A tyrosine flanked by two glycines marks this site on the histone-lysine N-methyltransferase PR-Set7 of Holothuria leucospilota. It begins a target strand that pairs with the third strand of a 72-residue minibinder, whose helices and loops rest alongside.

Target: MLTYFCTHFFLHTGYGVYAQKHYFKQEFLLEYPGQLISEKDGEKREKEYPPDKGSFLYFFKDRGKNYCVDATNSKGAGRMVNDSIRPNAVMKIVILDNIPHLCLFALQHISPGEEIRFDYGVPNLPWRKKVSRLFSESS

Starting binder: MKVKVIRRGGLRLLNIELDEGVAVELNLNDPDIPKAREKSDEELVRLFLEAYKKAKNFEEAVELFKKAVESQ

The predicted pose of the binder on its target:
């Protein structure tokens, strides 16, 4: 299964998403908020978005269909969660009323004031100094 | 939405709680906004709330906020 996060380069401009309470391993943190669209519509938007602005497209497969969540114009906090190769959170597909939702869950205990990060799985991220690609299927 | 200024680890941070239990935190000591040190906590909160109302997304809200801090 092919799952990946597609974004234009986005500078770390001094902000991130931080826990305000204790979270335990496997606990729900927050949703990756955006418009659920088809993979084809997501690819079209990716080509149309200017390269000098951030775009936040998350492509995934669910139950044999290819989707994209476009968080580019979202005001929700989940869009602002930063990347790490040593994450404390993981993105999972949660089915609610037969609709796939992208949700972040704790991989370990997270303390108040600790930054929440997940592995974007995107190659050539300038802040990582190495190339990586994540292919995954949620369980 | 709850917006406040907090201090943690020697940093001045704008804490923006959109969802219960998590917050977006913006470093107010960011060298890109040196005039933030000249502004009260209340003024910084007001400037962010104004930027957020105008913005199409959160990234734009931060950009408008930073511009407002440096222009006022």
């Amino acid at each position: 299964m092919l799952t990946y996060f597609c974004t234009h380069f986005f500078l770390h401009t001094g902000y991130g998403v931080y826990a305000q309470k204790h979270y335990f391993k496997q606990e729900f943190l927050l949703e990756y908020p955006g418009q659920l669209i088809s993979e084809k519509d997501g690819e079209k938007r990716e080509k149309e978005y200017p390269p000098d602005k951030g775009s936040f497209l998350y492509f995934f497969k669910d139950r044999g269909k290819n989707y994209c969540v476009d968080a580019t114009n979202s005001k929700g906090a989940g869009r602002m969660v930063n990347d790490s190769i040593r994450p404390n959170a993981v993105m999972k597909i949660v089915i609610l009323d037969n609709i796939p939702h992208l949700c972040l869950f704790a991989l370990q205990h997270i303390s108040p004031g600790e930054e929440i990060r997940f592995d974007y799985g995107v190659p050539n991220l300038p802040w990582r100094k190495k190339v990586s690609r994540l292919f995954s299927e949620s369980s | 939405m709850k917006v406040k200024v907090i201090r943690r680890g020697g940093l001045r941070l704008l804490n923006i709680e959109l969802d219960e239990g998590v917050a977006v935190e913006l470093n107010l000591n960011d060298p890109d906004i040196p005039k933030a040190r000249e502004k009260s906590d209340e003024e910084l909160v007001r400037l962010f709330l104004e930027a957020y109302k105008k913005a199409k997304n959160f990234e734009e809200a931060v950009e408008l906020f930073k511009k407002a801090v440096e222009s006022q």

All structures here are computational predictions, and each effect is scored at the modelled interface rather than measured. Every variant carries substitutions in the template, the best binder so far.

Q: L26, on the binder's third strand, rests against target Y15. What does L26W do?

A: It is predicted to be neutral. Tryptophan keeps that contact and also reaches target G14, but the extra surface seems to add little. Leucine stays.

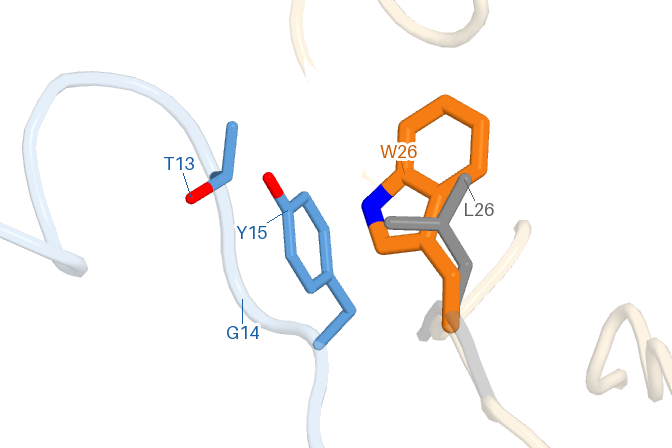
L26W beside target T13, G14 and Y15, with the old side chain gray, the new one orange and target residues blue. These views use one predicted model apiece and draw its polar contacts as dashes; a bond that most other predictions lack is treated as absent in the text.

Q: On the same strand, V22 leans on target Y23. How does V22I fare?

A: The variant scores level with the template and is set aside. Isoleucine meets the same tyrosine, suggesting that either branched side chain serves.

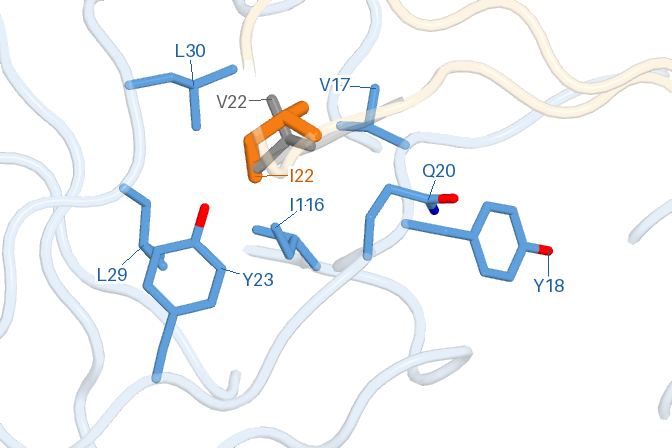
V22I among target V17, Y23, L30 and I116.

Q: E59, in the binder's third helix, forms a salt bridge with target R79. What happens with E59W?

A: The ranking hardly moves, so the template stands. Tryptophan lies against target Y15 and R79, while binder V62 and N57 lose their respective contacts with those residues. Gains and losses may cancel.

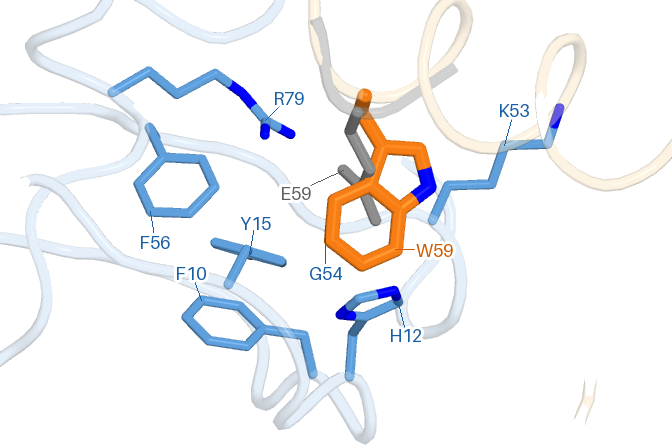
E59W near target Y15, F56 and R79.

Q: Binder A23, in the third strand, pairs its backbone with target Y18 and touches target Q20. What about A23L?

A: It ranks far worse and is dropped. The prediction cannot place this binder reliably, so there are no new contacts to inspect. Leucine may be too bulky where the strands meet.

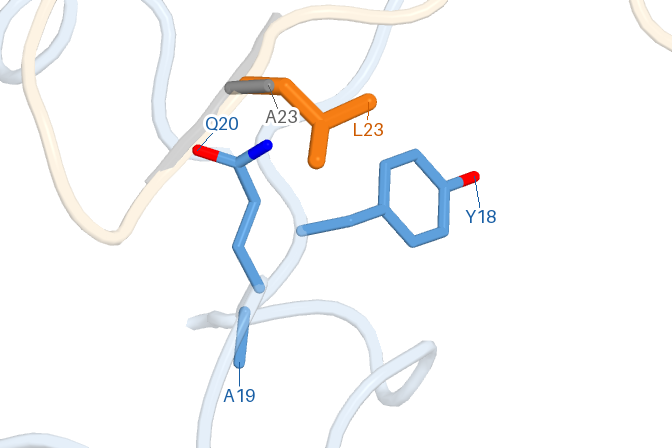
A23L with target Y18, A19 and Q20.

Q: V62, in the binder's third helix, contacts target Y15. How does V62I compare?

A: It scores above the template and is carried forward. Isoleucine has the same partner, and its extra carbon probably fits more snugly against the ring.

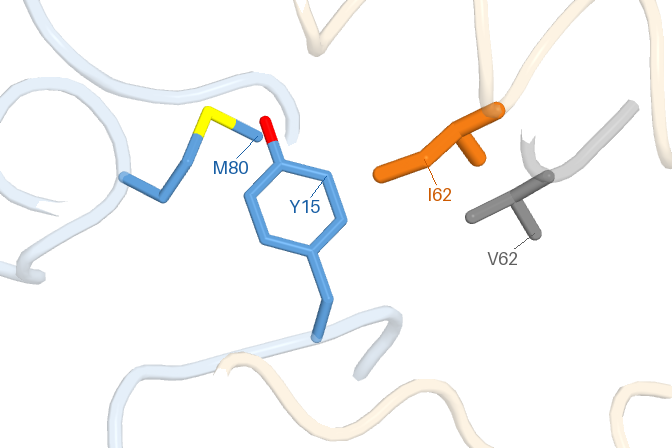
V62I next to target Y15 and M80.

Q: Binder E59 still has its salt bridge to target R79. What does E59L bring?

A: The substitution is predicted to be beneficial and joins V62I in the template. Leucine only grazes target G54, R79 and M80, so contacts do not readily explain the gain. Since tryptophan is neutral here, a medium-sized nonpolar group may fit best.

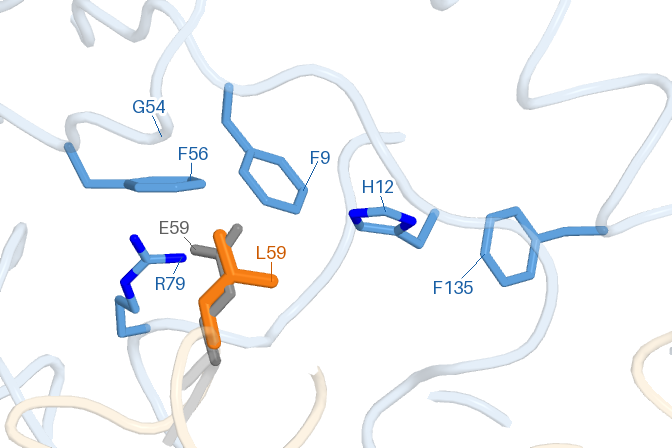
E59L near target G54, F56 and R79.

Q: N15, on the binder's second strand, hydrogen-bonds to target Q20. What follows from N15Y?

A: The variant scores far below the template. The ring rests on Q20 without the hydrogen bond, and binder L26 loses touch with target Y15. The compact amide, which is retained, seems a better partner for glutamine.

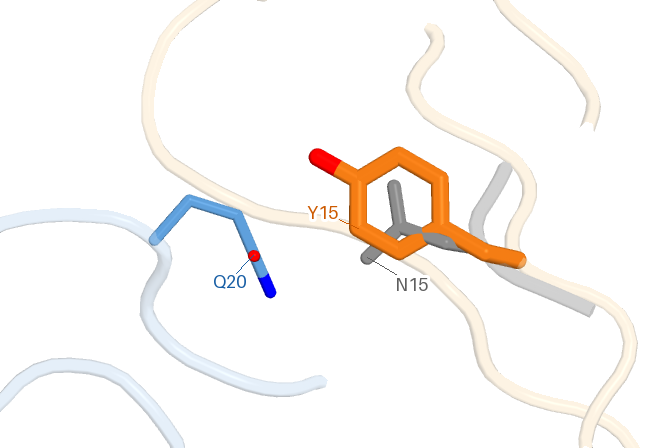
N15Y beside target Q20.

Q: Binder E20 sits in a loop, just brushing target Y23. Does E20Y change things?

A: Not appreciably: it ranks about the same and is not kept. Tyrosine settles against target K21, a contact apparently worth little.

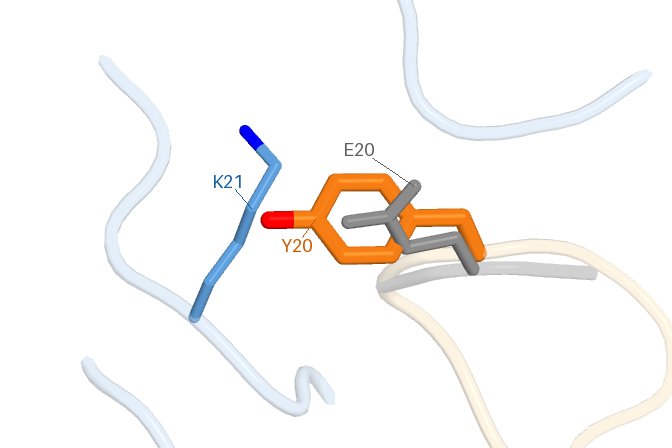
E20Y beside target K21.

Q: Binder E25 pairs its backbone with target G16 and touches Y18. In the third helix, F58 shares a backbone hydrogen bond with target S74 and contacts K75 and M80, while L59 skims target R79. What do E25D, F58E and L59R do together?

A: They rank far worse, and none is kept. D25 preserves the strand contacts. E58 trades the S74 bond for one to the backbone of target G76, R59 puts a positive charge beside target R79, and binder Y52 loses its backbone bond to target K75. Charge repulsion and loss of the aromatic ring are plausible causes, but cannot be separated.

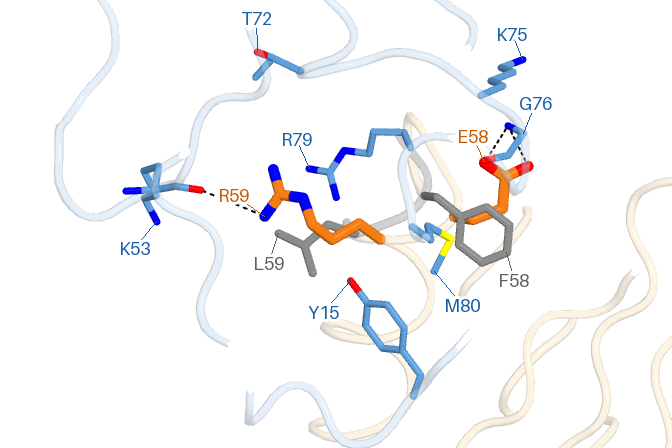
L59R and F58E among target K75, G76, R79 and M80.

Q: The backbone of A55, in a binder loop, hydrogen-bonds to target K75. How does A55V do?

A: It is predicted to be deleterious, so alanine stays. Valine makes no lasting target contact, and binder L18, V22 and V24 lose contacts too. Its branching may distort the loop and shift the binder.

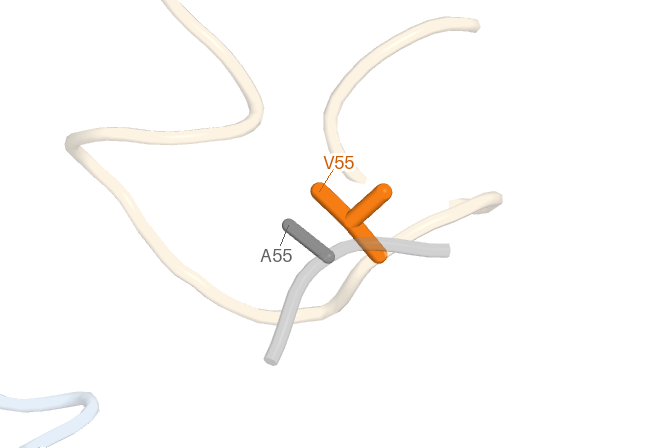
A55V, with no target residue near enough to draw.

Q: Binder E17, in the second strand, and E63, in the third helix, lightly touch target Q20 and H12 respectively. Y52, in the second helix, lies against target K75 and hydrogen-bonds to it through both backbone and side chain. What comes of combining E17L, Y52W and E63M?

A: This variant ranks better and becomes the template. W52 keeps the backbone bond and packing with K75, L17 still only brushes Q20, and M63 has no stable target partner. Binder V22 gains target V17, while L18 loses target A77. The broader ring may cover the lysine's carbon chain better, but no single substitution can take the credit.

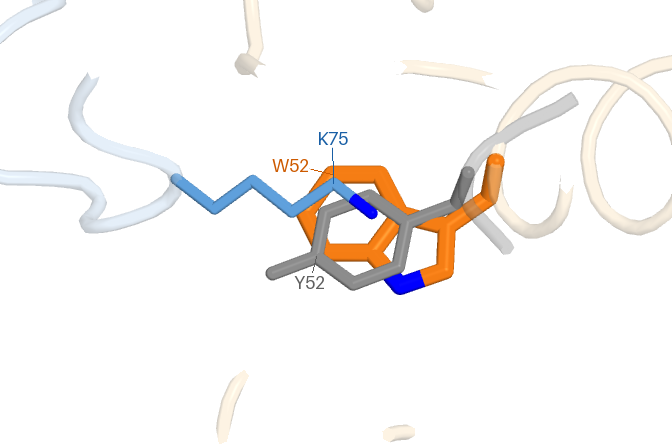
Y52W beside target K75.

Q: From a binder loop, N57 both touches and hydrogen-bonds to target N73. What is the effect of N57Q?

A: It scores below the template and is discarded. Glutamine keeps the contact but loses the bond, probably because the longer side chain misplaces its amide.

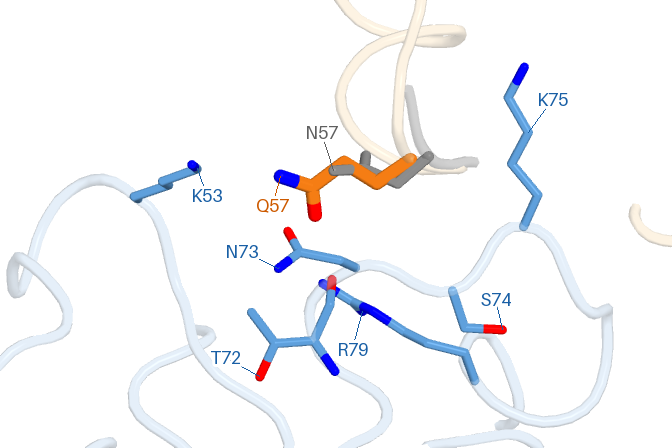
N57Q near target T72, N73 and S74.

Q: Binder F58 sits against target K75 and M80, its backbone bonded to S74. What does F58L do?

A: Leucine ranks worse, and phenylalanine remains. Of those contacts only M80 survives, and hydrogen bonds from binder W52 to target K75 and from N57 to target N73 also disappear. The ring likely helps seat this whole region.

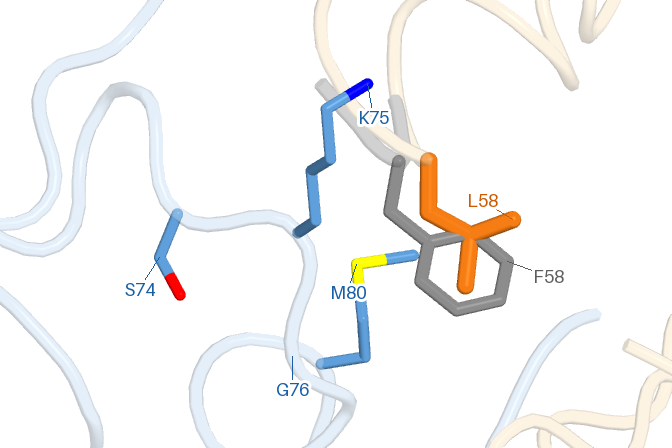
F58L with target S74, K75, G76 and M80.

Q: Back on the third strand, binder A23 pairs with target Y18 and touches Q20. How does A23N fare?

A: The prediction is strongly deleterious, so alanine is retained. Backbone pairing survives, but the Q20 contact goes, as do binder N15's bond to Q20 and V22's contacts with target Y23 and L30. Taken with A23L, this suggests a size limit regardless of polarity.

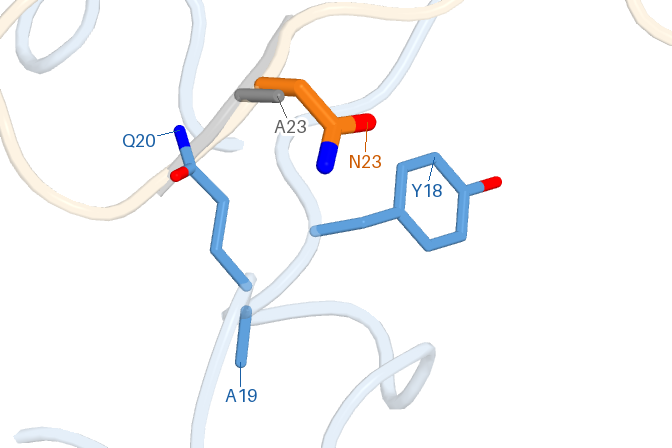
A23N with target Y18, A19 and Q20.

Q: Binder E25 pairs with target G16 and lies along Y18. What about E25M?

A: It scores on a par with the template, which is unchanged. Methionine keeps both interactions while contacts elsewhere come and go, so the negative charge appears dispensable.

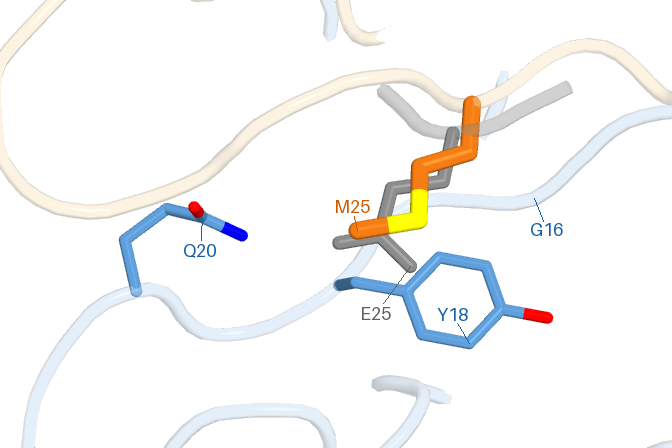
E25M near target G16, Y18 and Q20.

Q: In the current template, loop residue E20 just reaches target L30 and A77. What does E20L do?

A: It comes out neutral in the prediction and is not adopted. Leucine finds no consistent partner, which, along with E20Y, suggests a peripheral position.

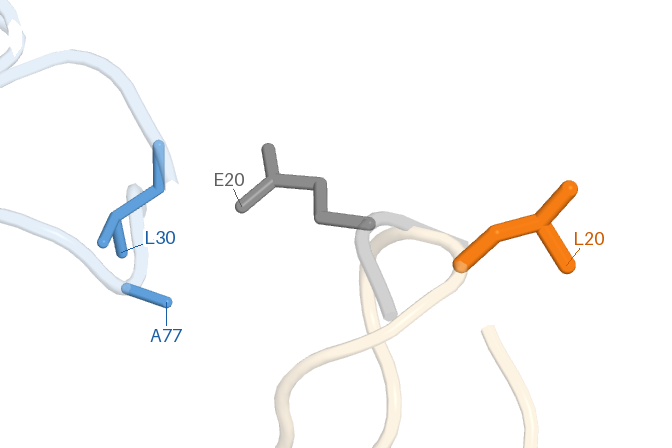
E20L near target L30 and A77.

The best design carries E17L, Y52W, E59L, V62I and E63M. It ranks far better than the starting binder, and its interface is predicted with confidence.

Final binder: MKVKVIRRGGLRLLNILLDEGVAVELNLNDPDIPKAREKSDEELVRLFLEAWKKAKNFLEAIMLFKKAVESQ

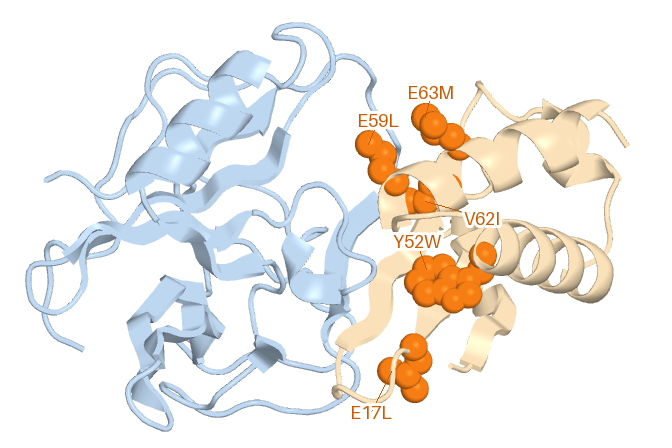
The final complex, with the target pale blue, the binder pale orange and side chains that differ from the start as orange spheres.

The predictions favor a binder that pairs its backbone with the target's, using G21, A23, E25 and N27 against target Q20, Y18, G16 and G14. Along that stretch, they prefer a small alanine at binder position 23 and accept either branched hydrophobic residue tried at 22. Nearby, binder N15 supplies a hydrogen bond to target Q20. Binder positions 20, 25 and 26 are more forgiving.

Around target K75 and M80, the favored binder has aromatic residues at 52 and 58, alanine at 55, and asparagine at 57 to bond with target N73. Medium-sized aliphatic residues suit 59 and 62, both of which rest on target Y15 in the final model. The predictions argue against extra bulk at binder positions 15, 23 and 55, a longer amide at 57, losing the ring at 58 and, less certainly, a positive charge facing target R79.